The target is subunit F of a bacterial V-type ATP synthase.

Target sequence: MGNNSYKLAIVGTKDQILGFTALGMTAIAVNDFETAREKILGLVSSNVEGASGEMRKEYAIIFVMEEYARQLGKDDYKKINKEALPAVIPIPGIKGSTGYGRERVKKMVEQAVGSDIFG

Starting nanobody, numbered sequentially along the chain: DVQLQESGGGLVQAGGSLRLSCAASGSISRLFAMGWWRQAPGKEREFVARIDLFGDTDLADSVKGRFTISIDSAENTLALQMNRLKPEDTAVYYCFAVTLRLYWGQGTQVTVSS

A model of the two together, with the target as the first chain:
Amino acid sequence: MGNNSYKLAIVGTKDQILGFTALGMTAIAVNDFETAREKILGLVSSNVEGASGEMRKEYAIIFVMEEYARQLGKDDYKKINKEALPAVIPIPGIKGSTGYGRERVKKMVEQAVGSDIFG
Amino acid sequence: DVQLQESGGGLVQAGGSLRLSCAASGSISRLFAMGWWRQAPGKEREFVARIDLFGDTDLADSVKGRFTISIDSAENTLALQMNRLKPEDTAVYYCFAVTLRLYWGQGTQVTVSS
Repeated sequence: MGNNSYKLAIVGTKDQILGFTALGMTAIAVNDFETAREKILGLVSSNVEGASGEMRKEYAIIFVMEEYARQLGKDDYKKINKEALPAVIPIPGIKGSTGYGRERVKKMVEQAVGSDIFG
Repeated sequence: DVQLQESGGGLVQAGGSLRLSCAASGSISRLFAMGWWRQAPGKEREFVARIDLFGDTDLADSVKGRFTISIDSAENTLALQMNRLKPEDTAVYYCFAVTLRLYWGQGTQVTVSS
């Protein structure tokens, strides 16, 4: 529990993830499921050294556009759910695009960054 | 900061049910996800269930069909309904919440007798 601040990631097409880098998120552009799967699992397994030298997960949340998240299988979820972090959160494509889901994520990330940095 | 407090654990006969609750300080609508892990004596922690900000849930294969995770935003609580309990479900159950930080509760003991 040394450094408790984790990173956030988003995985989707280039147009879908546009603007999330400005929020300090790791934004991963993909154009097919196999690439998305590889990137997601790589983010899940990524560890960093904490303040006391211990290894911990780099990411707390990996947001994934729903069209890719829906294609993850049971074996993928076994790897993802091995630990509490990171959580893979599908962003829904409500209203024919991912605009609603993306906007809610942007707002919550903005609020979380402002809140968690200062307590 | 987020503080989490579990309740609802106890001793139950196999086949029985328990409902765990997790009260969070502050609004749970500002959390990206909440969920439950468990740890039995001598074993590693095991993921049980998670619910995210969009209301989507994910449960471990070992509890699917028996456990249900839900949020009661009026009560600002997370719940885990555990049905058809087995001795293998015996463990300390921990509530967790995810923001840019990971928060854990103290844990609540569930013991299922055969």

All structures and changes in binding described here are computed predictions, not measurements.

The first step examines L100T, in the binder's CDR3. Predicted binding to the target is essentially unaffected. L100 makes a backbone-to-backbone hydrogen bond with the target's Y6, packs against L8, A112, V113 and D116, and has another backbone hydrogen bond to D116. Threonine keeps only the Y6 bond and the L8 contact, so the longer reach of leucine seems dispensable. The starting design remains the parent.

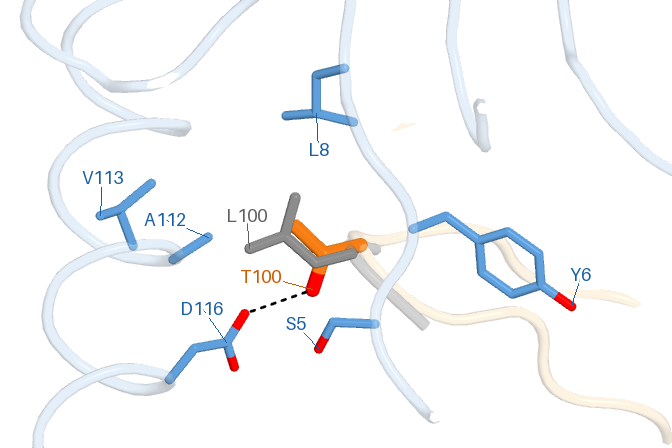
L100T near the target's Y6, L8, A112, V113 and D116, with the old side chain gray, the new one orange and target residues blue. Dashes in these pictures mark polar contacts in a single prediction; the discussion ignores those that don't recur across predictions.

As a result of F54H, in CDR2, predicted affinity falls sharply. F54 lies between the target's strand residues I89 and I91, the adjoining P92, and the helix residues G101, R104 and V105. With histidine, the complex cannot be modelled reliably. A smaller, more polar ring is probably a poor match for such hydrophobic surroundings, and the parent keeps F54.

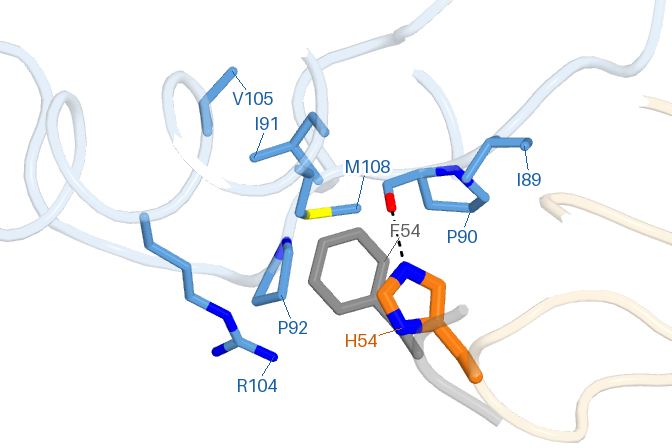
F54H with the target's I89, I91, P92, R104 and V105.

F32L, in CDR1, is a probable impairment, and a large one. F32 packs against the target's L8, I61 and F63 on the strands and M108, V109 and A112 on a helix. The leucine variant has no dependable binding geometry. Since leucine is also hydrophobic, the size and flat shape of the ring seem to matter, and the mutation is dropped.

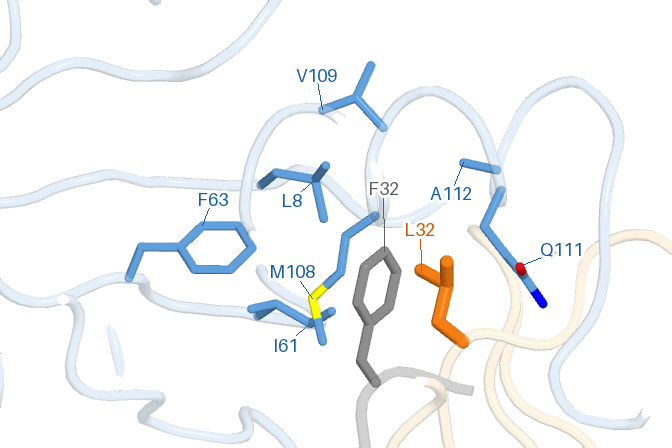
F32L with the target's L8, I61, F63, M108, V109 and A112.

With R50G applied in CDR2, binding is presumably much reduced. R50 hydrogen bonds to the target's N81 and rests against A87. Glycine has no side chain to do either, and it may also loosen the binder's backbone. The variant's position on the target becomes uncertain, and R50 stays.

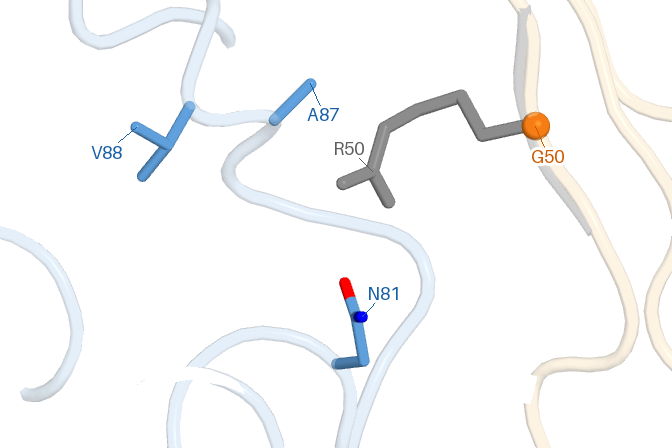
R50G, laid onto the parent's pose, with the target's N81, A87 and V88.

The expected effect of F54L on affinity is strongly detrimental. No trustworthy arrangement replaces the packing of F54 between the target's I89 and V105. Leucine is nonpolar, which suggests that histidine's polarity is not the whole explanation and that this pocket also needs filling in a particular shape. The parent is unchanged.

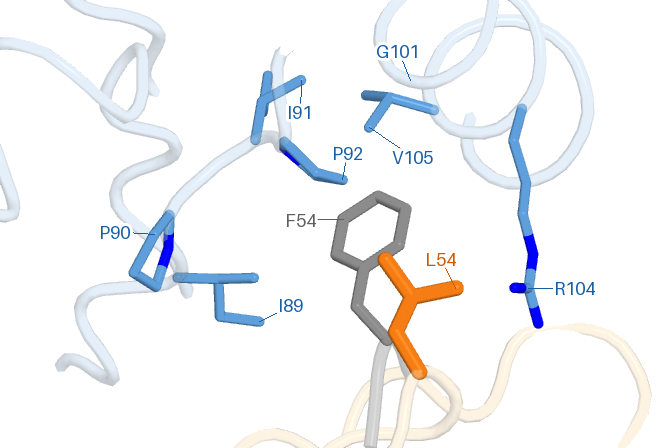
F54L, laid onto the parent's pose, with the target's I89, I91, P92, R104 and V105.

Here F54S is examined. Predicted binding is greatly diminished, again without a reliable model of the complex. Serine is short and polar, so it would leave the hydrophobic surface around the target's I89, I91 and V105 largely uncovered. It is set aside.

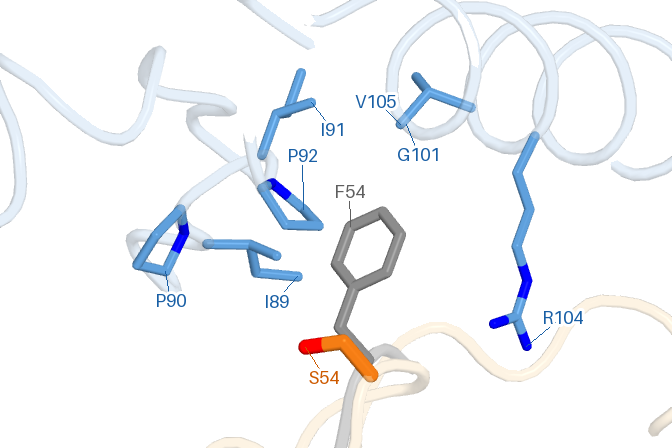
F54S, laid onto the parent's pose, with the target's I89, I91, P92, G101 and V105.

After T99I, in CDR3, computed affinity decreases steeply. T99 only grazes the target's A60 and D116, yet the isoleucine variant cannot be placed with confidence. The contacts do not explain this, though a larger side chain might disturb the loop that presents the binder's V98 and L100. The mutation is not kept.

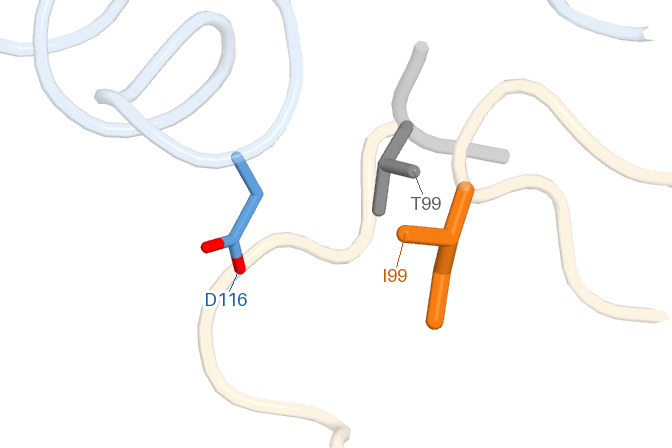
T99I with the target's D116.

L100F is likely to impair binding severely. Leucine fits against the target's L8, A112, V113 and D116, whereas phenylalanine yields no convincing complex. Since the smaller threonine is tolerated, a reasonable inference is that the ring is too bulky to sit here while the backbone pairs with the target's Y6. L100 stays.

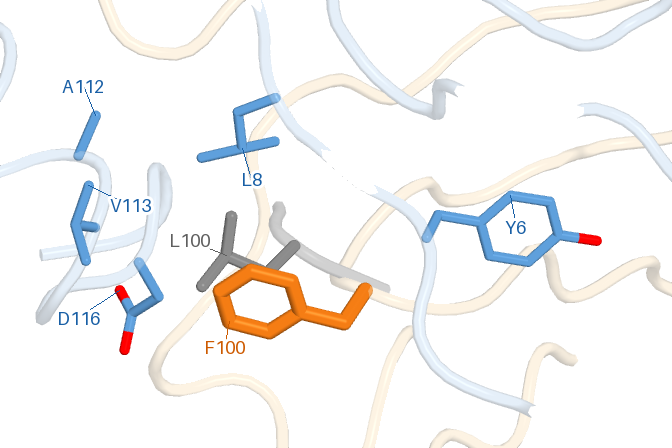
L100F with the target's Y6, L8, A112, V113 and D116.

With L53F applied in CDR2, binding is presumably enhanced. L53 packs on the target's I89 and M108 and makes a backbone hydrogen bond to R104. Phenylalanine keeps that bond and the M108 contact, gives up I89, and now packs on F63, R104 and V105. The binder's R30 also gains contact with the target's Q111 and S115. The broader ring probably covers more of the hydrophobic surface between strand and helix. This design becomes the parent.

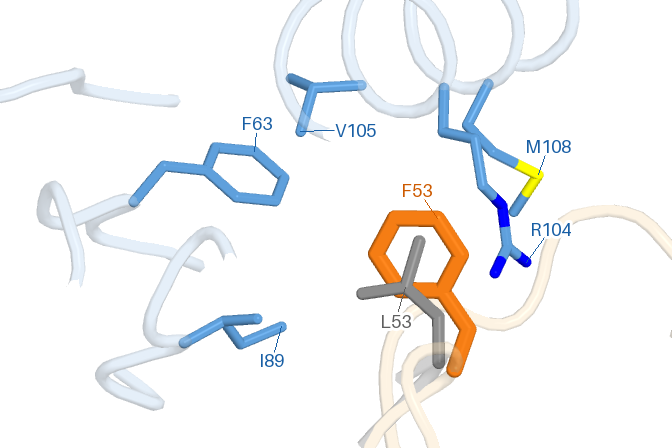
L53F with the target's F63, I89, R104, V105 and M108.

The predicted effect of F54Y on affinity is heavily detrimental. Tyrosine adds only a hydroxyl to the ring that lies against the target's I89, G101 and V105, yet the binding geometry is no longer dependable. The pocket may offer that hydroxyl neither room nor a hydrogen-bond partner. The parent keeps phenylalanine.

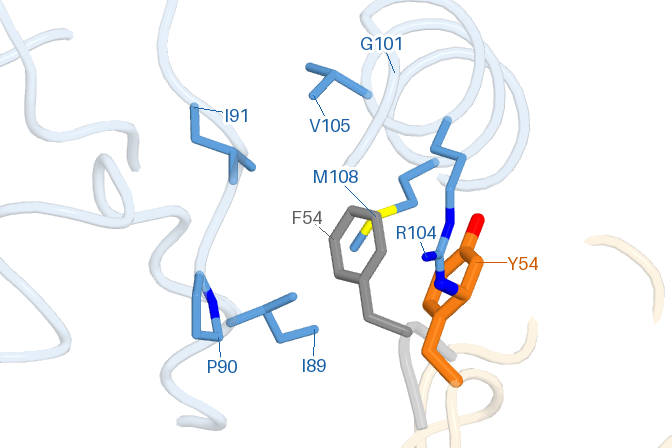
F54Y with the target's I89, P90, I91, G101, R104 and V105.

This step examines L100P. Modelled binding is much diminished, and the complex is uncertain. In the parent, L100 packs on the target's L8, A112 and D116 and pairs its backbone with Y6. Proline lacks an amide hydrogen and restricts the backbone, so it plausibly disrupts the pairing that threonine preserves. It is not carried forward.

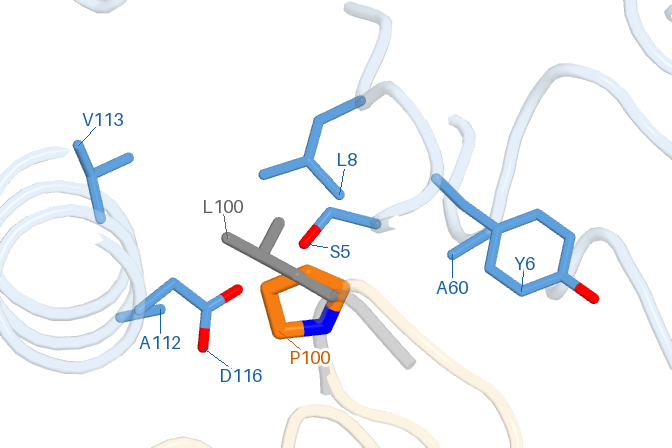
L100P, laid onto the parent's pose, with the target's Y6, L8, A112 and D116.

With L102N, in CDR3, predicted affinity holds. L102 touches the target's loop residues A84 and L85, and asparagine retains only L85. Nearby, the binder's F96 picks up both, and its V98 trades L85 for A87. The binder's R30 and W37 lose contact with the target's Q111 and N81, respectively. These shifts may roughly cancel, and the parent stays as it is.

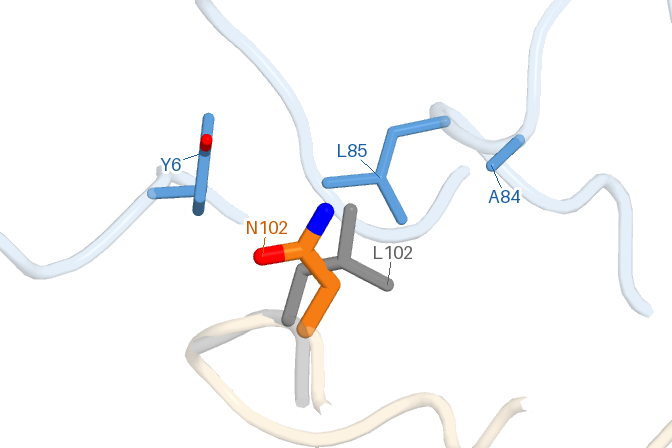
L102N with the target's Y6, A84 and L85.

D58L, in CDR2, is a probable impairment. D58 hydrogen bonds to the target's N81, on a helix. Leucine cannot, and instead packs on Y77 of the same helix, while the binder's R50 regains contact with the target's A87. The added packing apparently does not repay the lost polar interaction, so D58 is retained.

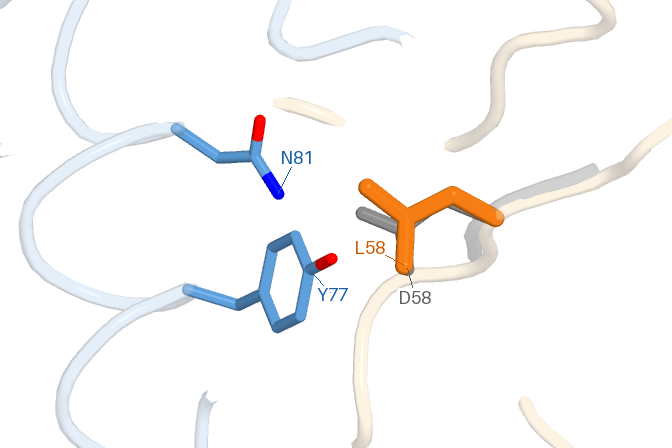
D58L with the target's Y77 and N81.

With L102H applied, binding is presumably maintained. Like asparagine, histidine keeps the target's L85 and lets go of A84. Elsewhere the binder's W37, F53 and V98 lose contact with the target's N81, F63 and L85, respectively, at no evident cost. Tolerance of both polar replacements suggests that position 102 is peripheral. The parent is unchanged.

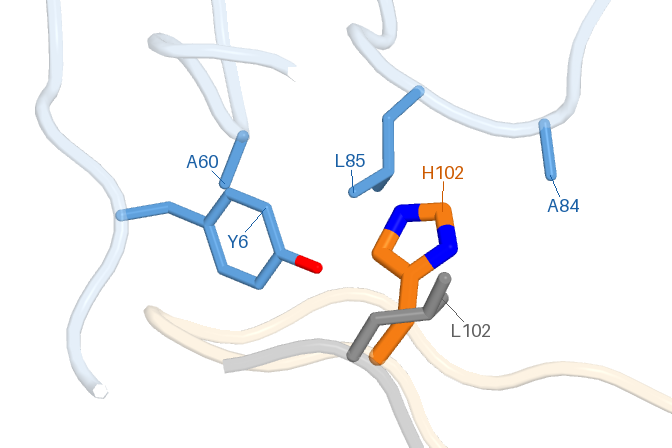
L102H with the target's Y6, A60, A84 and L85.

The expected effect of V98I, in CDR3, is beneficial to affinity. V98 packs on the target's A60, I61 and L85. Isoleucine packs on I61 and L85, and the binder's R50 again reaches the target's A87. The contacts alone do not account well for the gain, but an extra carbon may fit this hydrophobic patch more snugly. The parent now carries L53F and V98I.

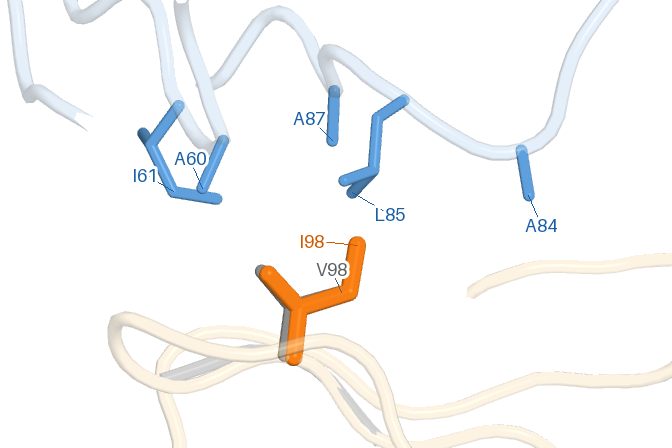
V98I with the target's A60, I61, L85 and A87.

Here F54K is examined. Predicted binding is greatly diminished. Lysine hydrogen bonds to the backbone of the target's P90, but loses the ring's packing on I89, P92, G101, R104 and V105. The binder's R30 and W37 also lose contact with the target's S115 and N81, respectively. A hydrogen bond seems a poor exchange for a well-filled pocket, particularly when it brings a charge into nonpolar surroundings. F54 stays.

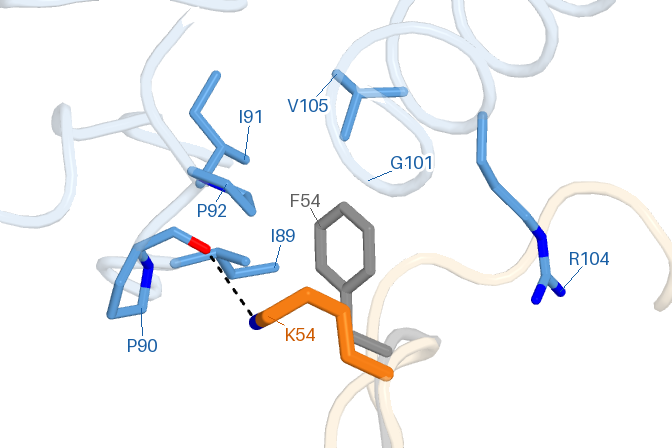
F54K with the target's I89, P90, P92, G101, R104 and V105.

As a result of T99S, predicted affinity increases. Threonine and serine both merely brush the target's A60, so direct contacts offer no explanation. Taken with the outcome for isoleucine, this suggests that a small, unbranched side chain suits the conformation of CDR3. The mutation is carried forward.

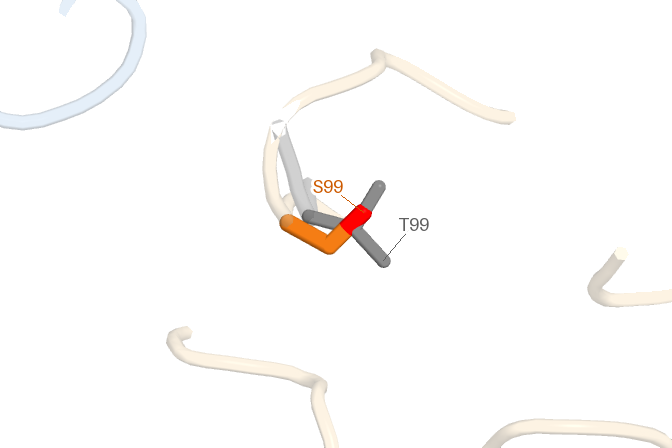
T99S, with no target residue close enough to be drawn.

The best design overall combines L53F, V98I and T99S. It is predicted to bind far better than the starting design, and its interface is modelled with confidence.

Final sequence: DVQLQESGGGLVQAGGSLRLSCAASGSISRLFAMGWWRQAPGKEREFVARIDFFGDTDLADSVKGRFTISIDSAENTLALQMNRLKPEDTAVYYCFAISLRLYWGQGTQVTVSS

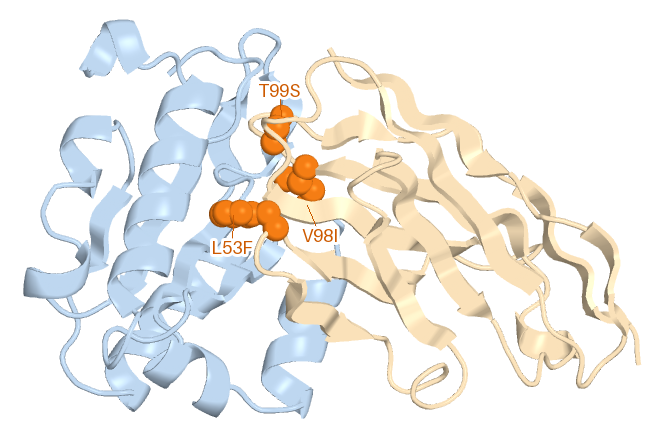
The whole final complex, with the target pale blue, the binder pale orange and the side chains that differ from the start as orange spheres.

The predictions favor a binder that fills the hydrophobic surface between the target's strands and the helix running from G101 to V113. Phenylalanines do most of this: the binder's F32 against L8, I61, F63, M108 and V109, its F53 against F63, V105 and M108, and its F54 in the pocket lined by I89, I91, P92 and V105. Leucine is disfavored at all three positions, and at 54 even tyrosine is a poor substitute, as are histidine, serine and lysine.

The target's N81 appears to want polar partners, so the predictions favor keeping the binder's R50 and D58 over glycine and leucine, respectively. In the final model the binder's framework residues W37, F47 and W104 cover the target's N81 to A84, its D61 forms a salt bridge with K74, and its R30 hydrogen bonds to the backbone of Q111, although no step tests these positions.

In CDR3, the predictions favor isoleucine at 98 against the target's I61 and L85, and a small serine at 99, where isoleucine is best avoided. Position 102 tolerates polar replacements. Position 100 appears to need a backbone free to pair with the target's Y6 and a side chain of modest size, such as leucine or threonine, rather than phenylalanine or proline.